The target is a GNAT family N-acetyltransferase from Alicyclobacillus: MSAPVRRYTLADGRLVEIRPARRTPAERRRLWELLQRESPESLYLRFFRCVRAPDERLIDSLLPLPSHASLTLVCLQDGRMVGIGSYQAVDAQTVELAALVADAEQGRGIGSLLLSELMQSAAANGYRRAVVHVLWDNRRSLRLLTKHQFRRQSSAADLWAGEAVLTAPLQTEARGCTRPSGRREPQRPLTGRYAG

The starting binder is a nanobody: QVQLVESGGGLVQAGGSLRLSCAASGRTSDIIGMGWFRQAPGKEREFVAAIYLRTGTTYYADSVKGRFTISRDNAKNTVYLQMNSLKPEDTAVYYCAAKVFGIISINPDIYDYWGQGTQVTVSS

Backbone model:
């Protein structure tokens, strides 16, 4: 199953689009620009290491070939990438999630939208559990994850390494409403036709 | 810039044990995780086990859970795969893989470096 293109109106009225990442030169440029705008601290919190100059290996690692075991979503505002998130299967039932949001755009619900879309897509693909690793002092990410029903399950070894490990169950999208962090715009049909 | 060398493969009777090692050299400080994949003739390379080097967190394919154990020795830049209760179905070339950025995966395509492989043959 593939994730559709979705549009949201944020609480401040701005429009964003969430869609699967592409493997085009333009998408690589958008990602490179996002990484260049991030503070060294934000990059450290995302990658658990210092990243001084984004390079092609880092770009490649964030834009893998599509597979049933992975999904990468980008969030765009006015054609600029303001967030990127992904999941990767780590066993038959579990995906690990990771995301990065532009420093200037944090606190506006973009991370919550990416997380929700990734979790919904993972559930639709049959995964039953999500896990996230964050540095223990990453307060923004910890608050976000707690709002999305993640609970801490850190081991002693995780804590000695300075990480919090959180997990949440994945649920197939239920009938009835869920509370989104932004208003979802009417979904537009995808261009092209797929038999799948 | 990273080289991976597997060792420990061989011929073993069903029910037996083997221990594989994978030594990493080069720019090993960039590695966040390592794993084992295997490929039987005519089959796709499949996930066996992986470990995050920072925390020691492990993941296993369902087919090996309870029989195989992945572990690490960060001082030696080496990961191990202890394989117990081996079955003829475990016969394959076993490959070590390393990931530099991001998160690990059961998907072999996301790994940045690979070893040459070591043959494991389990006779019945």
């Amino acid at each position: 199953m593939s994730a559709p293109v979705r549009r949201y109106t944020l609480a401040d009225g701005r429009l964003v689009e969430i869609r699967p990442a592409r493997r085009t030169p333009a998408e690589r440029r958008r990602l490179w620009e996002l990484l260049q705008r991030e503070s060294p601290e934000s990059l450290y919190l995302r990658f658990f290491r210092c990243v001084r100059a984004p390079d092609e290996r880092l770009i490649d690692s964030l834009l893998p070939l599509p597979s049933h075991a992975s999904l990468t979503l980008v969030c765009l505002q006015d054609g600029r990438m303001v967030g990127i998130g992904s999941y990767q299967a780590v066993d038959a039932q579990t995906v690990e999630l990771a995301a990065l949001v532009a420093d200037a755009e944090q606190g506006r619900g973009i991370g919550s939208l990416l997380l929700s879309e990734l979790m919904q897509s993972a559930a639709a693909n049959g995964y039953r559990r999500a896990v996230v690793h964050v540095l223990w002092d990453n307060r923004r990410s910890l608050r976000l994850l707690t709002k999305h029903q993640f609970r801490r399950q850190s081991s002693a070894a995780d804590l000695w390494a300075g990480e919090a490990v959180l997990t949440a169950p994945l649920q197939t999208e239920a009938r009835g409403c869920t509370r989104p962090s932004g208003r979802r715009e009417p979904q537009r049909p995808l261009t092209g036709r797929y038999a799948g | 810039q990273v080289q991976l060398v597997e060792s420990g493969g061989g011929l073993v009777q069903a029910g037996g044990s083997l221990r594989l090692s994978c030594a990493a050299s080069g720019r090993t400080s960039d590695i966040i995780g390592m794993g084992w994949f295997r490929q039987a003739p005519g089959k796709e390379r499949e996930f066996v086990a992986a470990i995050y080097l920072r925390t020691g967190t492990t993941y296993y394919a369902d087919s090996v859970k309870g029989r195989f154990t992945i572990s690490r020795d960060n001082a030696k830049n080496t990961v191990y795969l202890q394989m117990n209760s081996l079955k003829p179905e475990d016969t394959a070339v076993y490959y070590c893989a390393a990931k530099v950025f991001g998160i690990i995966s059961i998907n072999p395509d996301i790994y940045d470096y690979w070893g040459q492989g070591t043959q494991v043959t389990v006779s019945s």

Numbering runs sequentially along each chain, not by an antibody scheme, and every swap is in the binder. All structures and statements about binding come from computed predictions, not measurements.

The site mixes charges. The binder's CDR1 loop meets target Arg49, while CDR2 faces the target's acidic Glu96, Asp158 and Glu163. CDR3 stretches from target Arg57 and Leu58, in a helix, to a strand carrying target Gln88, Ala89 and Val90. Each design is compared with the baseline, the best so far.

## Design 1: CDR1 and CDR3

The swaps are Asp30Ser, Val100Thr, Ile103Trp and Ile110Ala. Asp30 forms a salt bridge with target Arg49, Ile103 rests against target Gln88 and Glu96, and Val100 and Ile110 only graze the target. Predicted binding drops sharply, so the start remains the baseline. The model cannot place this variant reliably, and no single swap can be blamed.

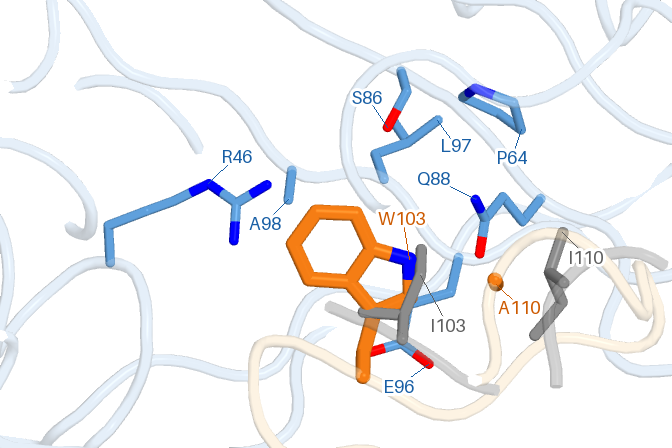
Ile103Trp and Ile110Ala near target Pro64, Gln88 and Glu96, with old side chains gray, new ones orange and target residues blue. These views use one predicted model apiece and draw its polar contacts as dashes; the discussion ignores those that don't recur across predictions.

## Design 2: Gly102Asn

Gly102, in CDR3, only brushes target Arg46. The Gly102Asn variant is predicted to bind more avidly and becomes the baseline. Asparagine hydrogen-bonds to target Arg46 and the backbone of target Ser61. These links probably outweigh the loss of binder Asp30's backbone hydrogen bond to target Arg49.

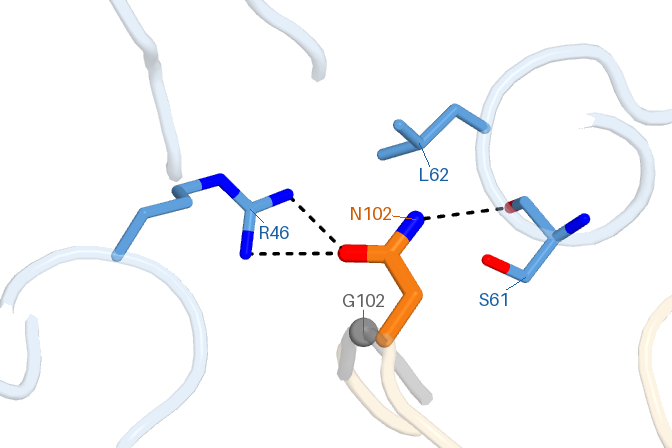
Gly102Asn beside target Arg46, Ser61 and Leu62.

## Design 3: Tyr52Thr

Tyr52, in CDR2, hydrogen-bonds to target Glu96 and lies against target His133. With Tyr52Thr, the modelled interaction is badly undermined. Threonine keeps the histidine contact but seems too short to reach the glutamate. Binder Thr57 also loses its hydrogen bond to target Asp158.

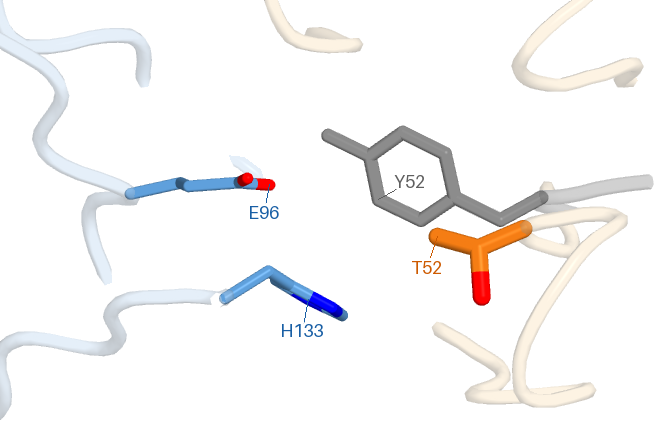
Tyr52Thr with target Glu96 and His133.

## Design 4: Ser105Tyr

Ser105, in CDR3, hydrogen-bonds to target Gln88 and the backbone of target Ala89. With Ser105Tyr, binding falls steeply, according to the model. No dependable bound structure emerges, but a bulky ring plausibly cannot fit where serine tucks against the strand.

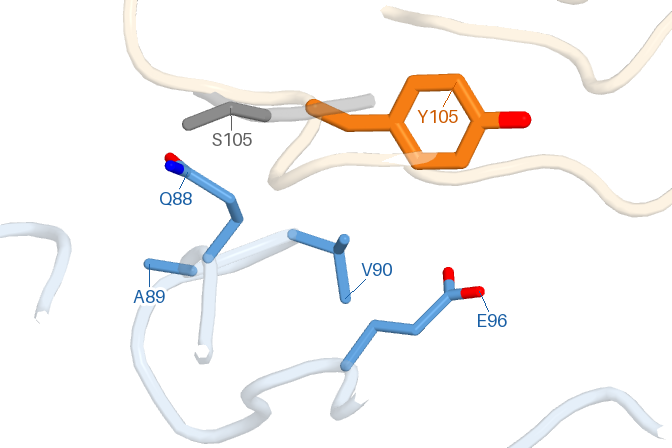
Ser105Tyr laid onto the earlier design's pose, near target Gln88, Ala89 and Val90.

## Design 5: Ser29Glu

Ser29, in CDR1, has no lasting contact with the target. The Ser29Glu variant is expected to bind about as well as the baseline and is not kept. Glutamate merely skims target Arg49, probably too loosely for the opposite charges to help.

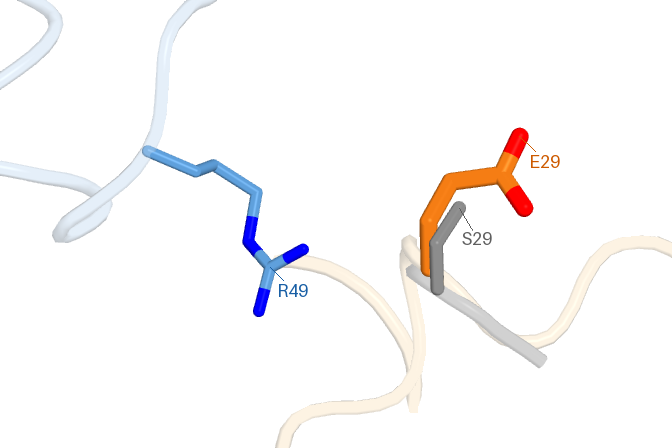
Ser29Glu near target Arg49.

## Design 6: Ile103Trp

Ile103, in CDR3, sits against target Gln88, Glu96 and Ala98. Ile103Trp, now on its own, weakens the predicted interaction. Tryptophan reaches target Ser86 but gives up target Glu96, suggesting that the smaller, branched isoleucine fits these strands better.

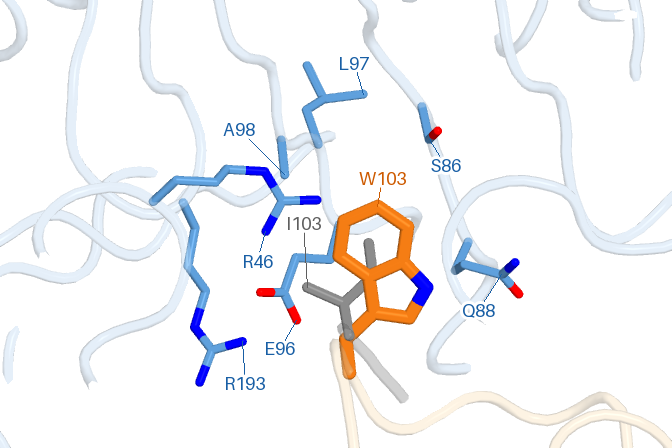
Ile103Trp among target Ser86, Gln88, Glu96 and Ala98.

## Design 7: Asn102Leu

Asn102 hydrogen-bonds to target Arg46 and Ser61. With Asn102Leu, computed binding drops a long way. Leucine nestles against target Phe47, Ser61 and Leu62, but both hydrogen bonds vanish. Since the two side chains are similar in size, lost polarity is the likely cause.

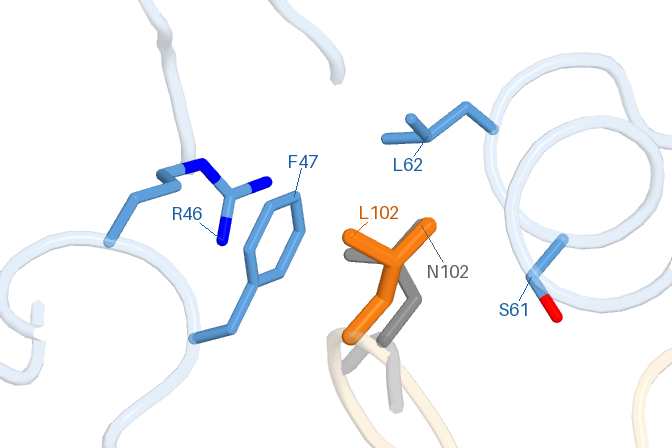
Asn102Leu with target Arg46, Phe47, Ser61 and Leu62.

## Design 8: Asp30Asn

Asp30, in CDR1, pairs its charge with target Arg49. The Asp30Asn variant is predicted to roughly match the baseline, so aspartate stays. Hydrogen bonds and close contact with the same arginine appear to compensate for the salt bridge.

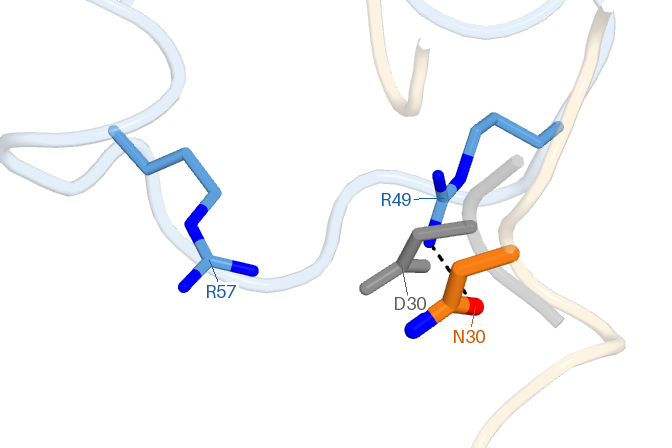
Asp30Asn near target Arg49 and Arg57.

## Design 9: Thr57Arg

Thr57, in CDR2, touches target His133 and hydrogen-bonds to target Asp158. Thr57Arg reinforces the modelled interaction and joins Gly102Asn in the baseline. Arginine forms a salt bridge with that aspartate and lies against target Val165, so a long, positive side chain seems to suit this acidic patch. New CDR3 contacts with target Ser61 and Leu62 may also help.

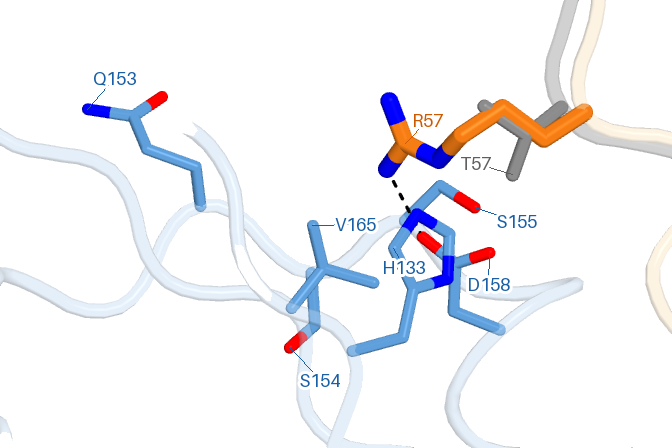
Thr57Arg beside target His133, Asp158 and Val165.

## Design 10: Ile110Tyr

Ile110, in CDR3, leans on target Pro64. With Ile110Tyr, predicted binding holds steady, and the baseline is unchanged. Tyrosine adds contact with target Gln88, but losses elsewhere, including binder Ser105's hydrogen bond to target Ala89, may cancel the gain.

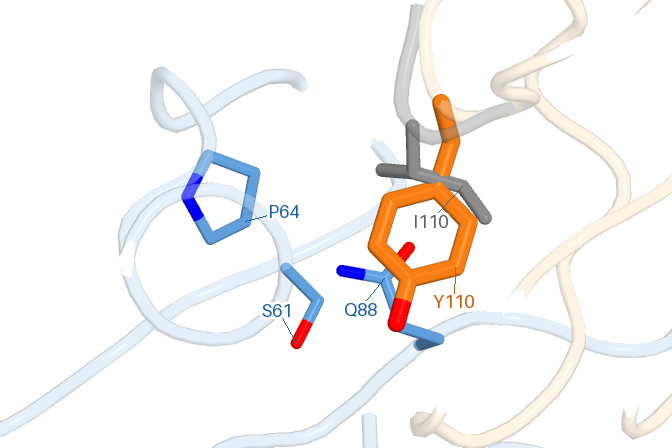
Ile110Tyr with target Ser61, Pro64 and Gln88.

## Design 11: Across the three loops

This design combines Asp30Met, Tyr59Asp, Asn102Arg and Ser105Asp. In the baseline, Asp30 now pairs with target Arg57 and Tyr59 touches target Val90. Asn102 hydrogen-bonds to target Arg46 and Ser61, and Ser105 to target Gln88 and Ala89. The variant is expected to bind far less avidly. Its placement is too uncertain for contacts to explain the result, and the swaps' effects cannot be separated.

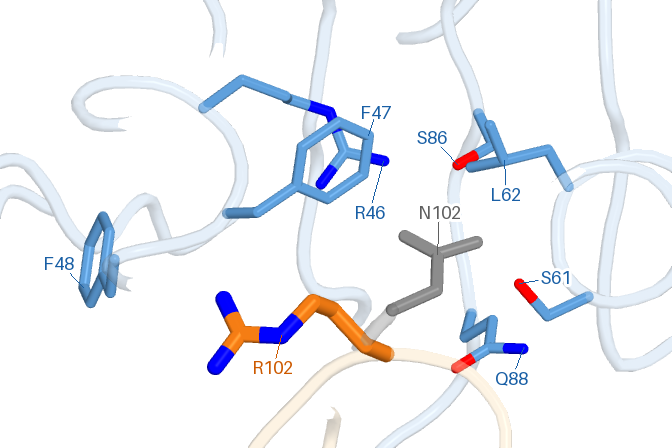
Asn102Arg near target Arg46, Phe47, Ser61 and Leu62.

## Design 12: Phe101Gly

Phe101, in CDR3, lies against target Arg49, Arg57, Leu58 and Ser61. Phe101Gly undermines the computed interaction. Only faint contacts remain at this position, probably because glycine leaves the ring's space empty, and it may also loosen the loop.

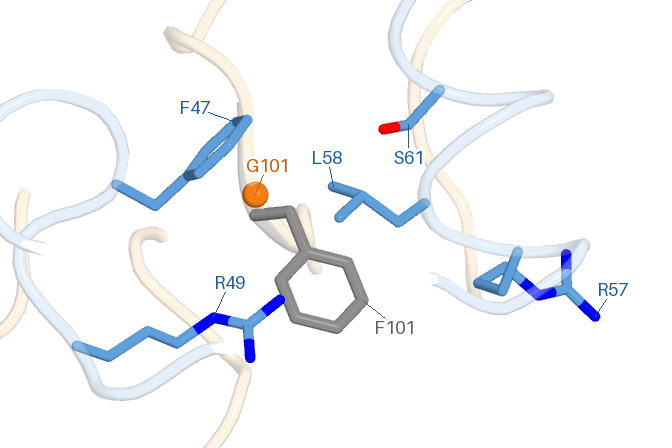
Phe101Gly among target Phe47, Arg49, Arg57 and Leu58.

## Design 13: Asn102Tyr

Besides its hydrogen bonds, Asn102 fits against target Ser61 and Leu62. With Asn102Tyr, binding drops in the model. Tyrosine hydrogen-bonds to target Ser86 and the backbone of target Ala98 instead. As with leucine, new contacts apparently fail to replace those of the compact, polar asparagine.

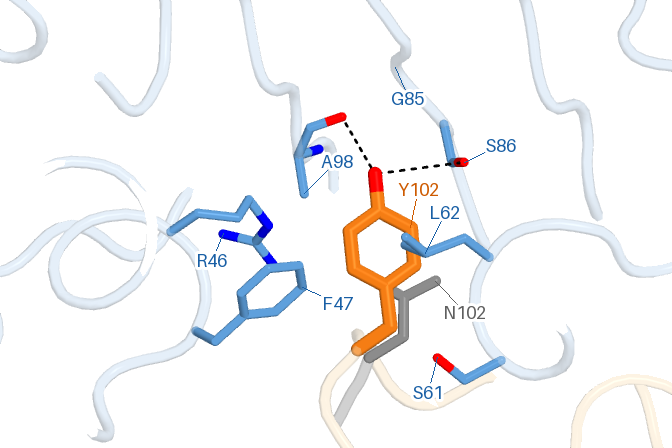
Asn102Tyr with target Arg46, Leu62, Ser86 and Ala98.

## Design 14: Positions 32, 52, 54 and 100

The swaps are Ile32Tyr, Tyr52Arg, Arg54Lys and Val100Thr. Ile32 and Val100 make only glancing contacts, Tyr52 hydrogen-bonds to target Glu96, and Arg54 forms a salt bridge with target Glu163. The variant is predicted to bind more avidly, and all four swaps enter the baseline.

Binder Arg52 forms a salt bridge with target Glu96 and a hydrogen bond with target His133. Binder Tyr32 meets target Phe48 and hydrogen-bonds to target Glu163, which binder Lys54 no longer holds. Binder Thr100 hydrogen-bonds to target Arg49. The gains presumably outweigh the losses, but this design alone cannot assign credit.

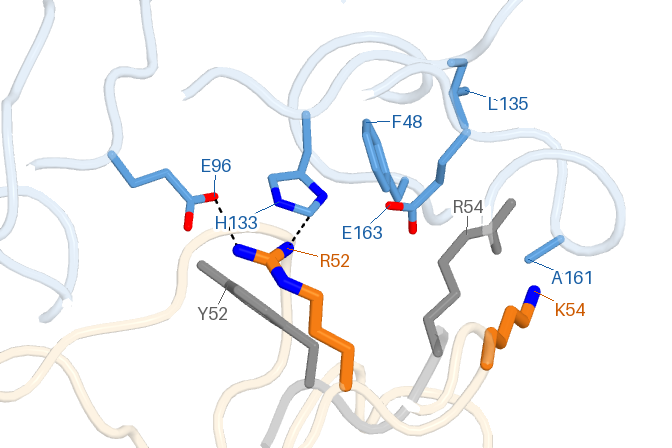
Tyr52Arg and Arg54Lys near target Glu96, His133, Ala161 and Glu163.

## Design 15: Arg52Tyr

Arg52 engages target Glu96 and His133, and Arg52Tyr restores the starting residue. The predicted interaction is severely undermined, so arginine stays. Tyrosine offers the glutamate a hydrogen bond in place of a salt bridge, and binder Tyr32 loses hold of target Glu163. This isolates Arg52 as important in this background, probably through charge pairing and perhaps by helping position Tyr32.

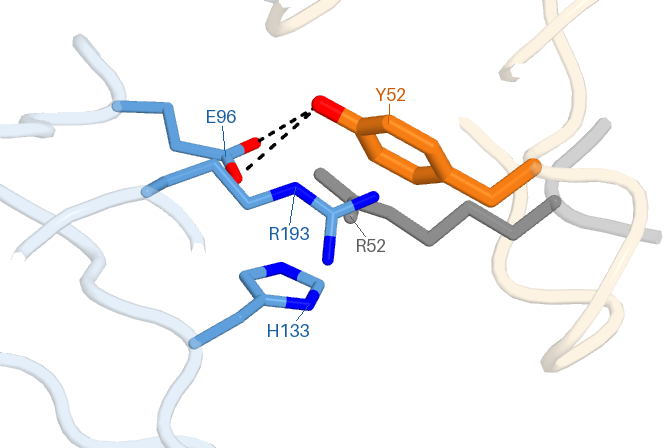
Arg52Tyr beside target Glu96 and His133.

## What the predictions favor

Design 14 is the best overall, with predicted binding far better than the start's and a confidently modelled interface. It carries Ile32Tyr, Tyr52Arg, Arg54Lys, Thr57Arg, Val100Thr and Gly102Asn.

Its sequence is: QVQLVESGGGLVQAGGSLRLSCAASGRTSDIYGMGWFRQAPGKEREFVAAIRLKTGRTYYADSVKGRFTISRDNAKNTVYLQMNSLKPEDTAVYYCAAKTFNIISINPDIYDYWGQGTQVTVSS

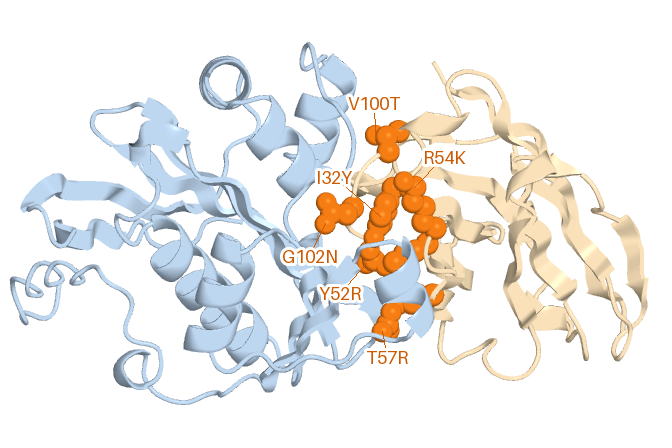
The final complex, with the target pale blue, the binder pale orange and side chains that differ from the start as orange spheres.

In CDR2, the predictions favor arginines at binder positions 52 and 57, opposite target Glu96 and Asp158. In CDR3, they favor a large hydrophobic residue at 101, a compact polar one at 102, isoleucine over tryptophan at 103, and a small hydrogen-bonding residue at 105. Binder Asn102's exact partners are less certain: in the final model, its backbone bonds to target Arg46 and its side chain to the backbone of target His133.

Binder Tyr32 and Thr100 add hydrogen bonds, though neither is tested alone, and the single swaps at 29, 30 and 110 make little predicted difference. The predictions argue against shortening or neutralizing position 52, removing the ring at 101, placing leucine or tyrosine at 102, and putting bulky aromatics at 103 or 105.